The target is the ribosomal silencing factor RsfS from Gammaproteobacteria.

Target sequence: MLREELKDFLADKADDMKAENIQIINVEGKSNVTDFMIVCTGTSKRHVASIAEHASEEVKKMGMDPLAMDGEEQGEWVILDMGTSMLHVMQEEQRELYQLEKLWG

Starting nanobody, numbered sequentially along the chain: QVQLQESGGGLVQAGGSLRLSCAASGSNVGDYPNGWYRQAPGKEREFVAAIRIDGGTDYADSVKGRFTISRDNAKNTVYLQMNSLKPEDTAVYYCAVVTDNGPIRFYWGQGTQVTVSS

All structures and effects on binding here are computed estimates, and none has been tested by experiment.

How does D100→L + G102→A in the binder's CDR3 rate: helpful, harmful or neutral? It is predicted to help. D100 hydrogen-bonds to target S31 and N32 and rests against W104. Leucine gives up those bonds, keeps W104 and reaches target M37, W77 and H88, a largely nonpolar surface that plausibly suits it. G102 grazes target V33, while alanine has no steady partner. Nearby, binder R105 gains a salt bridge to target D70 and hydrogen bonds to the backbone of D70 and W77, although binder V98 and I104 lose touch with W104. This round cannot divide the credit between the mutations, and both enter the current lead.

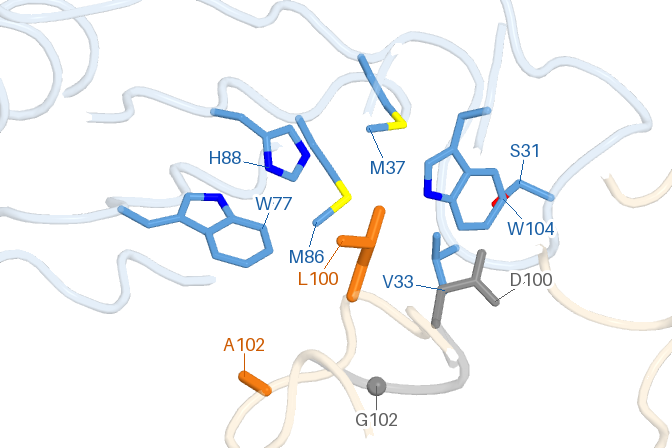
D100→L + G102→A, with old side chains in gray, new ones in orange, and target residues including S31, M37, W77 and W104 in blue. Only one of the repeated predictions is pictured each time, with dashes for its possible hydrogen bonds; the text goes by what most predictions agree on, which may be fewer bonds.

Is Y32→D in CDR1 an upgrade over the current lead? No, it is a predicted downgrade. The tyrosine only brushes target N32, and aspartate makes no lasting contact. Binder L100 also slips off target W77 and H88, so the cost may be indirect. Y32 stays.

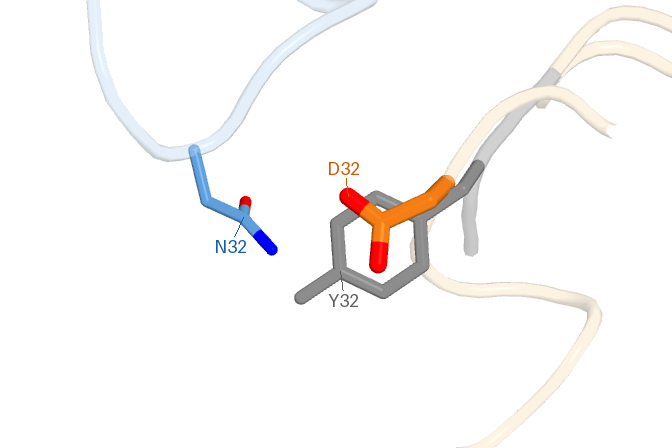
Y32→D beside target N32.

What does A50→V in CDR2 do to the interaction? It loosens it in the model. Alanine sits against target L103, and valine touches both L103 and K102. Binder E44 also comes up against target E93, an unfavorable pairing of negative charges. The branched side chain may be too bulky here, and the mutation is dropped.

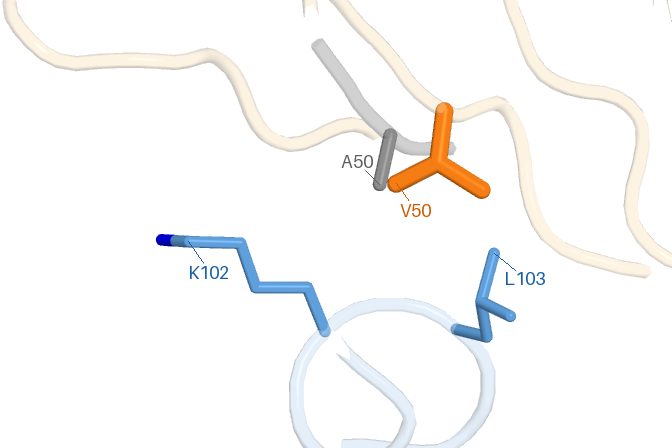
A50→V with target K102 and L103.

Is a colleague correct to think that R52→T in CDR2 binds more poorly than the current lead? No, it is predicted to bind more strongly. Arginine lies along the target's last residues, K102 through G105, and hydrogen-bonds to the backbone of K102 and G105. Threonine only skims that stretch, while binder F106 gains contact with target L100. The lost contacts do not explain a gain, but a long, flexible, charged side chain may cost more to hold in place than its bonds repay. T52 is carried forward.

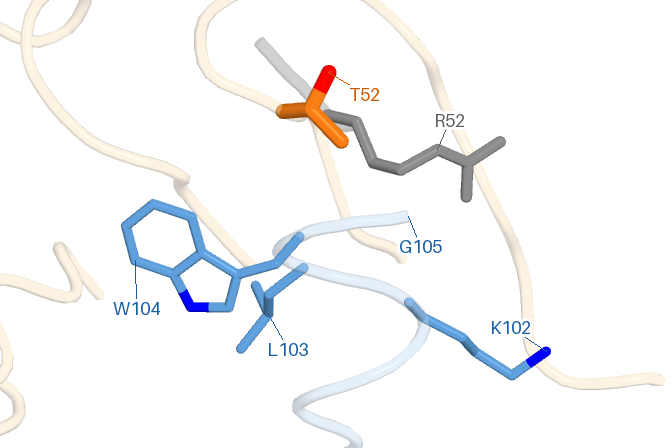
R52→T beside target K102, L103, W104 and G105.

Should P33→A in CDR1 go into the design? No, it seems to undermine predicted binding severely. Proline nestles against target L103 and W104, and with alanine the model finds no reliable way to dock the binder. The ring probably supplies both a nonpolar surface and a rigid backbone that positions the loop. P33 is retained.

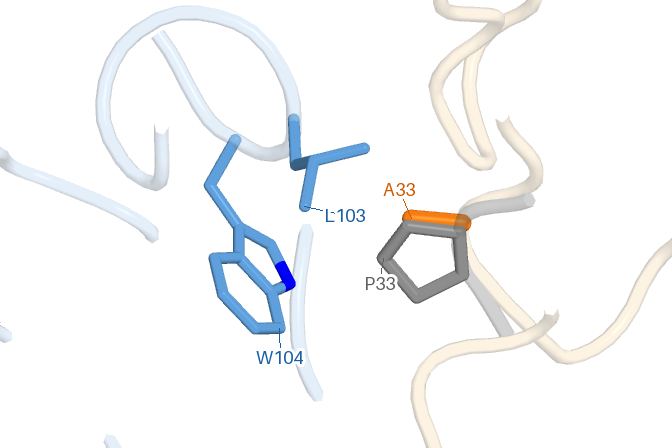
P33→A with target L103 and W104.

Does F106→E in CDR3 help, hurt or make no difference? It hurts predicted binding. Phenylalanine fits among target W77, Y98, L100 and L103. Glutamate keeps only Y98, to which it makes a hydrogen bond. That bond seems poor compensation for replacing an aromatic ring with a charge in hydrophobic surroundings, and F106 remains.

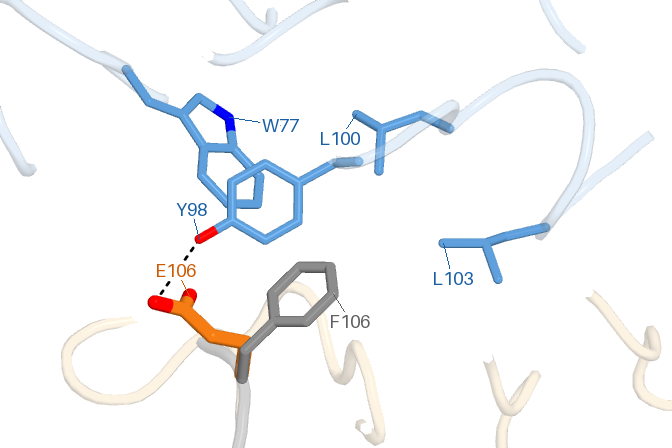
F106→E among target W77, Y98, L100 and L103.

Would T52→K be an upgrade? No, the model makes it a downgrade. Where threonine lightly touches the end of the target chain, lysine hydrogen-bonds to the backbone of G105, and binder F106 loses target L100 and L103. Both long, positive residues tried at position 52 fare worse than threonine despite forming hydrogen bonds, which suggests that a compact side chain lets the neighboring hydrophobic contacts settle. T52 is kept.

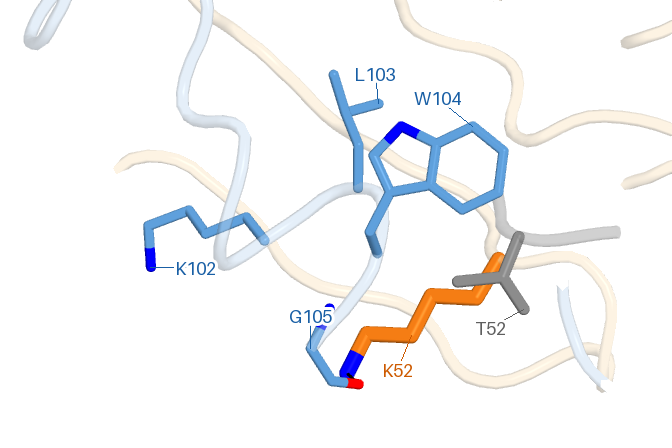
T52→K near target K102, L103, W104 and G105.

What happens to the interaction with G35→L in CDR1? It is predicted to loosen drastically. Glycine just reaches target L103, and the leucine variant has no dependable bound structure. A faint contact at a glycine can mean that the target passes too close for any side chain to fit, and that may be so here. The current lead stands.

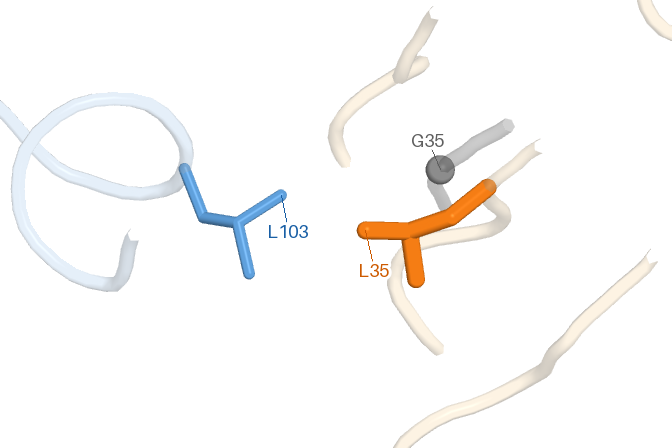
G35→L next to target L103.

Is it true that L100→D, which restores the binder's original residue, weakens binding? Yes, according to the prediction. Aspartate hydrogen-bonds to target S31 and touches V33 and W104, but forfeits leucine's contacts with M37, W77 and H88. Binder R105 also loses its bond to the backbone of target D70, and binder F106 loses target L100. Because binder A102 is unchanged, this round isolates position 100 and suggests that nonpolar packing is worth more there than a polar bond. Leucine stays.

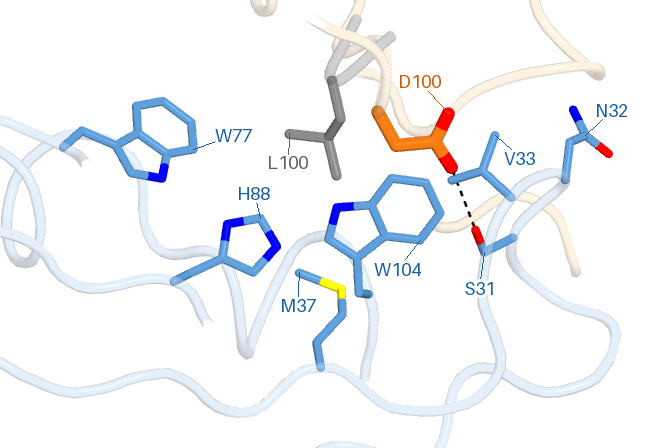
L100→D with target S31, V33, M37, W77, H88 and W104.

Does P103→Y + I104→L in CDR3 belong in the design? No, the pair appears to undermine predicted binding. Neither original residue holds a steady contact. Tyrosine finds target A68 and D70, while the new leucine finds nothing. Binder A102 gains target I79, binder L100 trades W77 and H88 for V33, and binder F106 loses target L100. With such mixed changes, neither mutation can be singled out, and the pair is set aside.

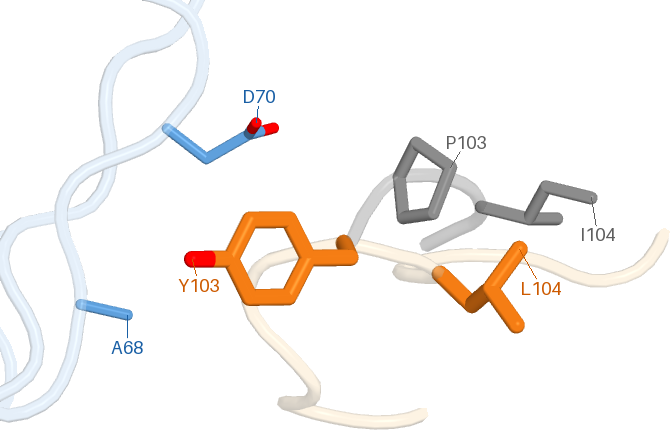
P103→Y + I104→L near target A68 and D70.

Is F106→Y helpful, harmful or neutral? It is neutral in the model. Tyrosine keeps phenylalanine's contacts with target W77 and Y98 but not those with L100 and L103. Set beside the glutamate result, this suggests that an aromatic ring against the two target aromatics matters most. With nothing gained, the current lead keeps F106.

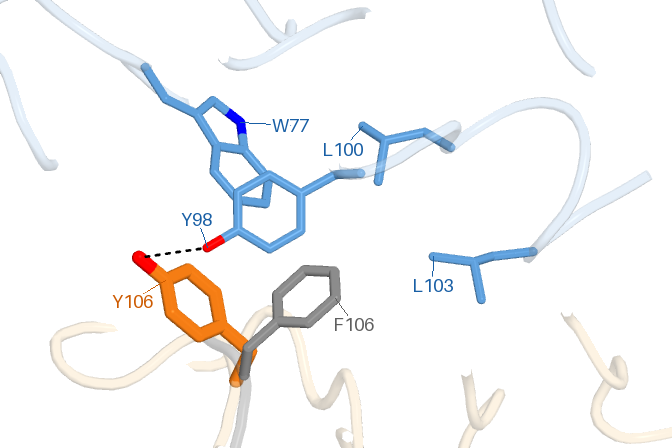
F106→Y among target W77, Y98, L100 and L103.

Does R105→K in CDR3 upgrade the current lead? No, it is a computed downgrade. Arginine forms a salt bridge with target D70, hydrogen-bonds to the backbone of D70 and W77, and lies against W77 and I79. Lysine sustains none of this, and binder F106 loses target L100 too. Charge alone is apparently not enough: arginine's flat guanidinium group can donate hydrogen bonds over a wider span than lysine's amine. R105 is retained.

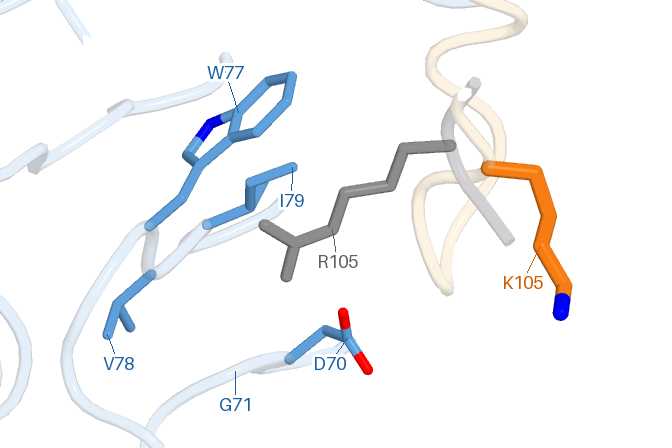
R105→K with target D70, G71, W77, V78 and I79.

How does V98→A in CDR3 affect the interaction? It is predicted to tighten it. Valine touches target L103, whereas alanine touches W104. The exchange alone does not explain the gain, though removing two methyl groups may let this end of the target's helix sit more comfortably against the binder. A98 joins the current lead.

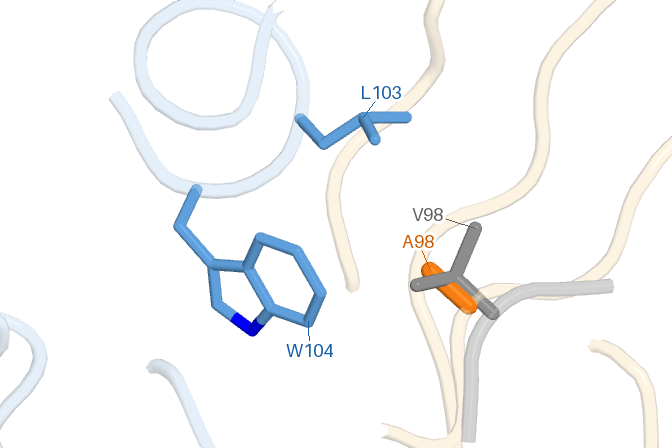
V98→A beside target L103 and W104.

Suppose a colleague expects Y32→N to bind more poorly: does the model agree? No, predicted binding is comparable. Neither tyrosine nor asparagine has a stable contact with the target in this design. The ring therefore seems dispensable, and the earlier cost of aspartate may have come from its negative charge, though that was tried on a different lead. Y32 is left in place.

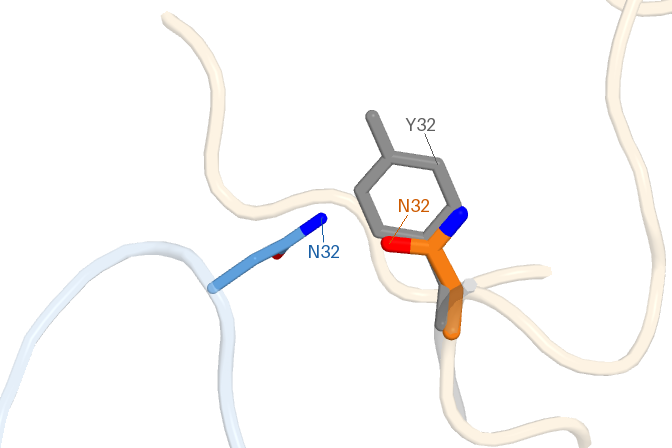
Y32→N near target N32.

Should G35→Y + Y59→F, in CDR1 and CDR2, be adopted? No, predicted binding suffers greatly. G35 and Y59 make only glancing contact with target L103 and K102 respectively, and the double mutant yields no trustworthy complex. Position 35 is the likelier cause, since leucine alone had the same effect there, but Y59→F is not tested separately. Neither mutation is kept.

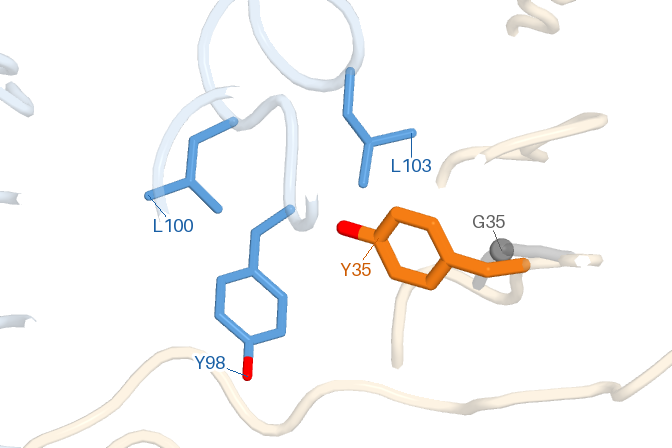
G35→Y with target Y98, L100 and L103.

How does G35→W rate on its own? It hurts badly in the prediction. Glycine's light touch on target L103 gives way to a binder that cannot be placed with confidence. Leucine, tyrosine and tryptophan all fit the idea that this spot has no room for bulk, though small replacements remain untried. G35 stays.

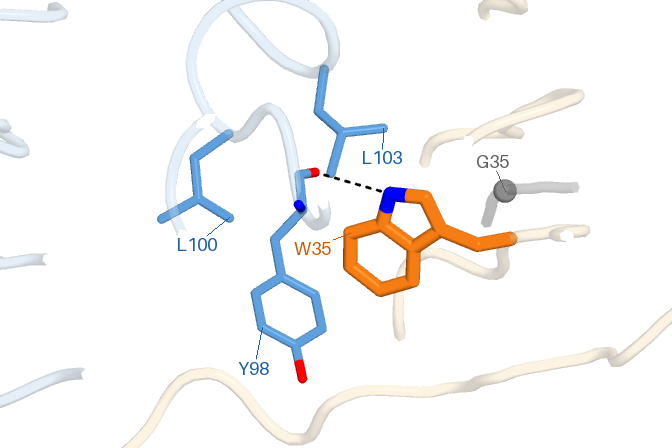
G35→W with target Y98, L100 and L103.

Is A50→I an upgrade? No, it is a steep predicted downgrade. In the current lead, alanine rests on target K102 and L103, and isoleucine leaves no credible binding mode. Valine was harmful and the larger isoleucine is more so, as expected if the space is already full. A50 is kept.

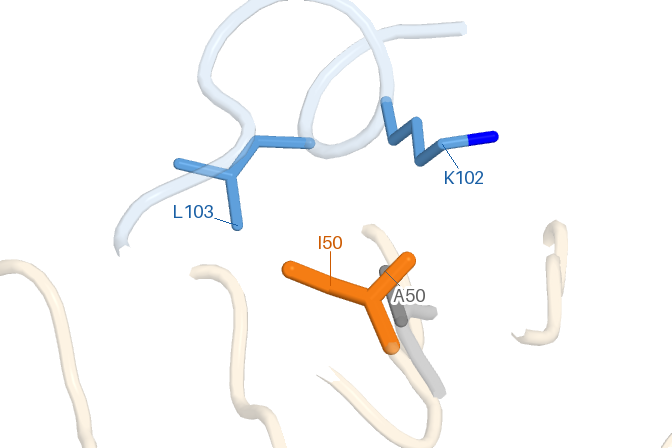
A50→I against target K102 and L103.

What does P103→Y alone do to the interaction? It tightens the modelled interaction. Proline has no steady partner, while tyrosine lays its broad ring against target A68 and D70. Binder A102 gains target I79, and binder L100 moves from W77 and H88 to V33 and T34. Unlike in the earlier double mutant, binder F106 holds on to target L100. I104→L may have been the liability in that pair, but V98→A has been added since, so the comparison is imperfect. Y103 is carried forward.

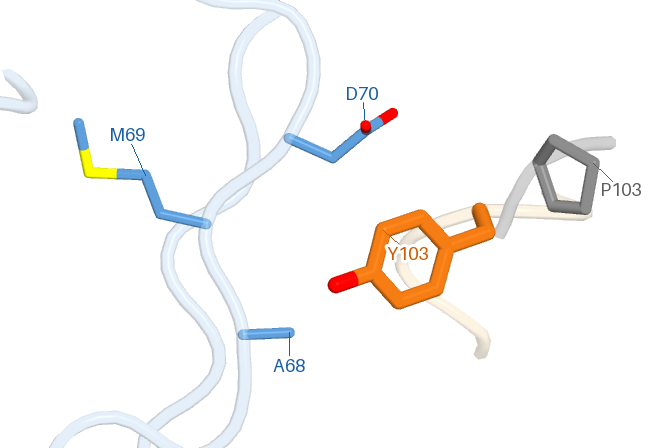
P103→Y beside target A68, M69 and D70.

Is it true that the R105→V variant binds more poorly than the current lead? Yes, far more poorly by prediction. Arginine ties the loop to target D70, W77 and I79, and with valine no convincing complex emerges. A short, nonpolar side chain can supply neither the salt bridge nor the backbone hydrogen bonds. Together with the lysine result, this points to a specific need for arginine, and R105 stays.

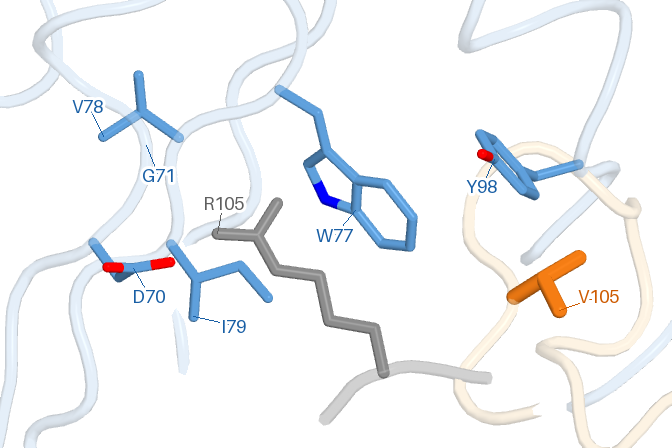
R105→V, laid onto the earlier design's pose, with target D70, W77, I79 and Y98.

The best design overall carries R52→T + V98→A + D100→L + G102→A + P103→Y. It is predicted to bind far better than the starting nanobody, and its interface is modelled with confidence.

Final sequence: QVQLQESGGGLVQAGGSLRLSCAASGSNVGDYPNGWYRQAPGKEREFVAAITIDGGTDYADSVKGRFTISRDNAKNTVYLQMNSLKPEDTAVYYCAVATLNAYIRFYWGQGTQVTVSS

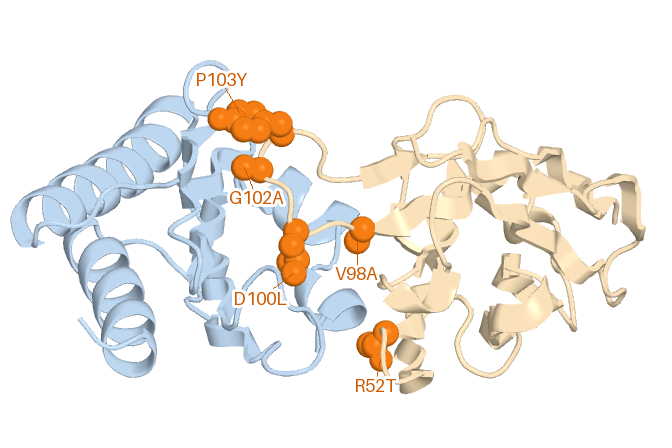
The whole final complex, with the target in pale blue, the binder in pale orange and the side chains that differ from the start as orange spheres.

The predictions favor a binder that fits closely around the target's C-terminal helix, especially Y98, K102, L103 and W104. Facing it, they favor proline at binder position 33, glycine at 35, alanine at 50 and 98, and compact threonine at 52. Binder 106 does best with an aromatic ring against target W77 and Y98. The binder's Y37, R45, F47 and D58 also line this helix, with D58 forming a salt bridge to target K102, but they were never varied.

Beyond the helix, the predictions favor hydrophobic leucine at binder 100, against target V33, T34, M37, M86 and W104. They also favor arginine at 105, to engage target D70 and the backbone of W77, and tyrosine at 103, to cover target A68 and D70. They disfavor bulk at binder 35 and 50, long positive side chains at 52, negative charge at 32, 100 and 106, and replacing P33 or R105. Against this target, a snug fit with nonpolar packing is generally predicted to count for more than an added hydrogen bond, with the network around binder R105 as the polar feature most clearly worth preserving.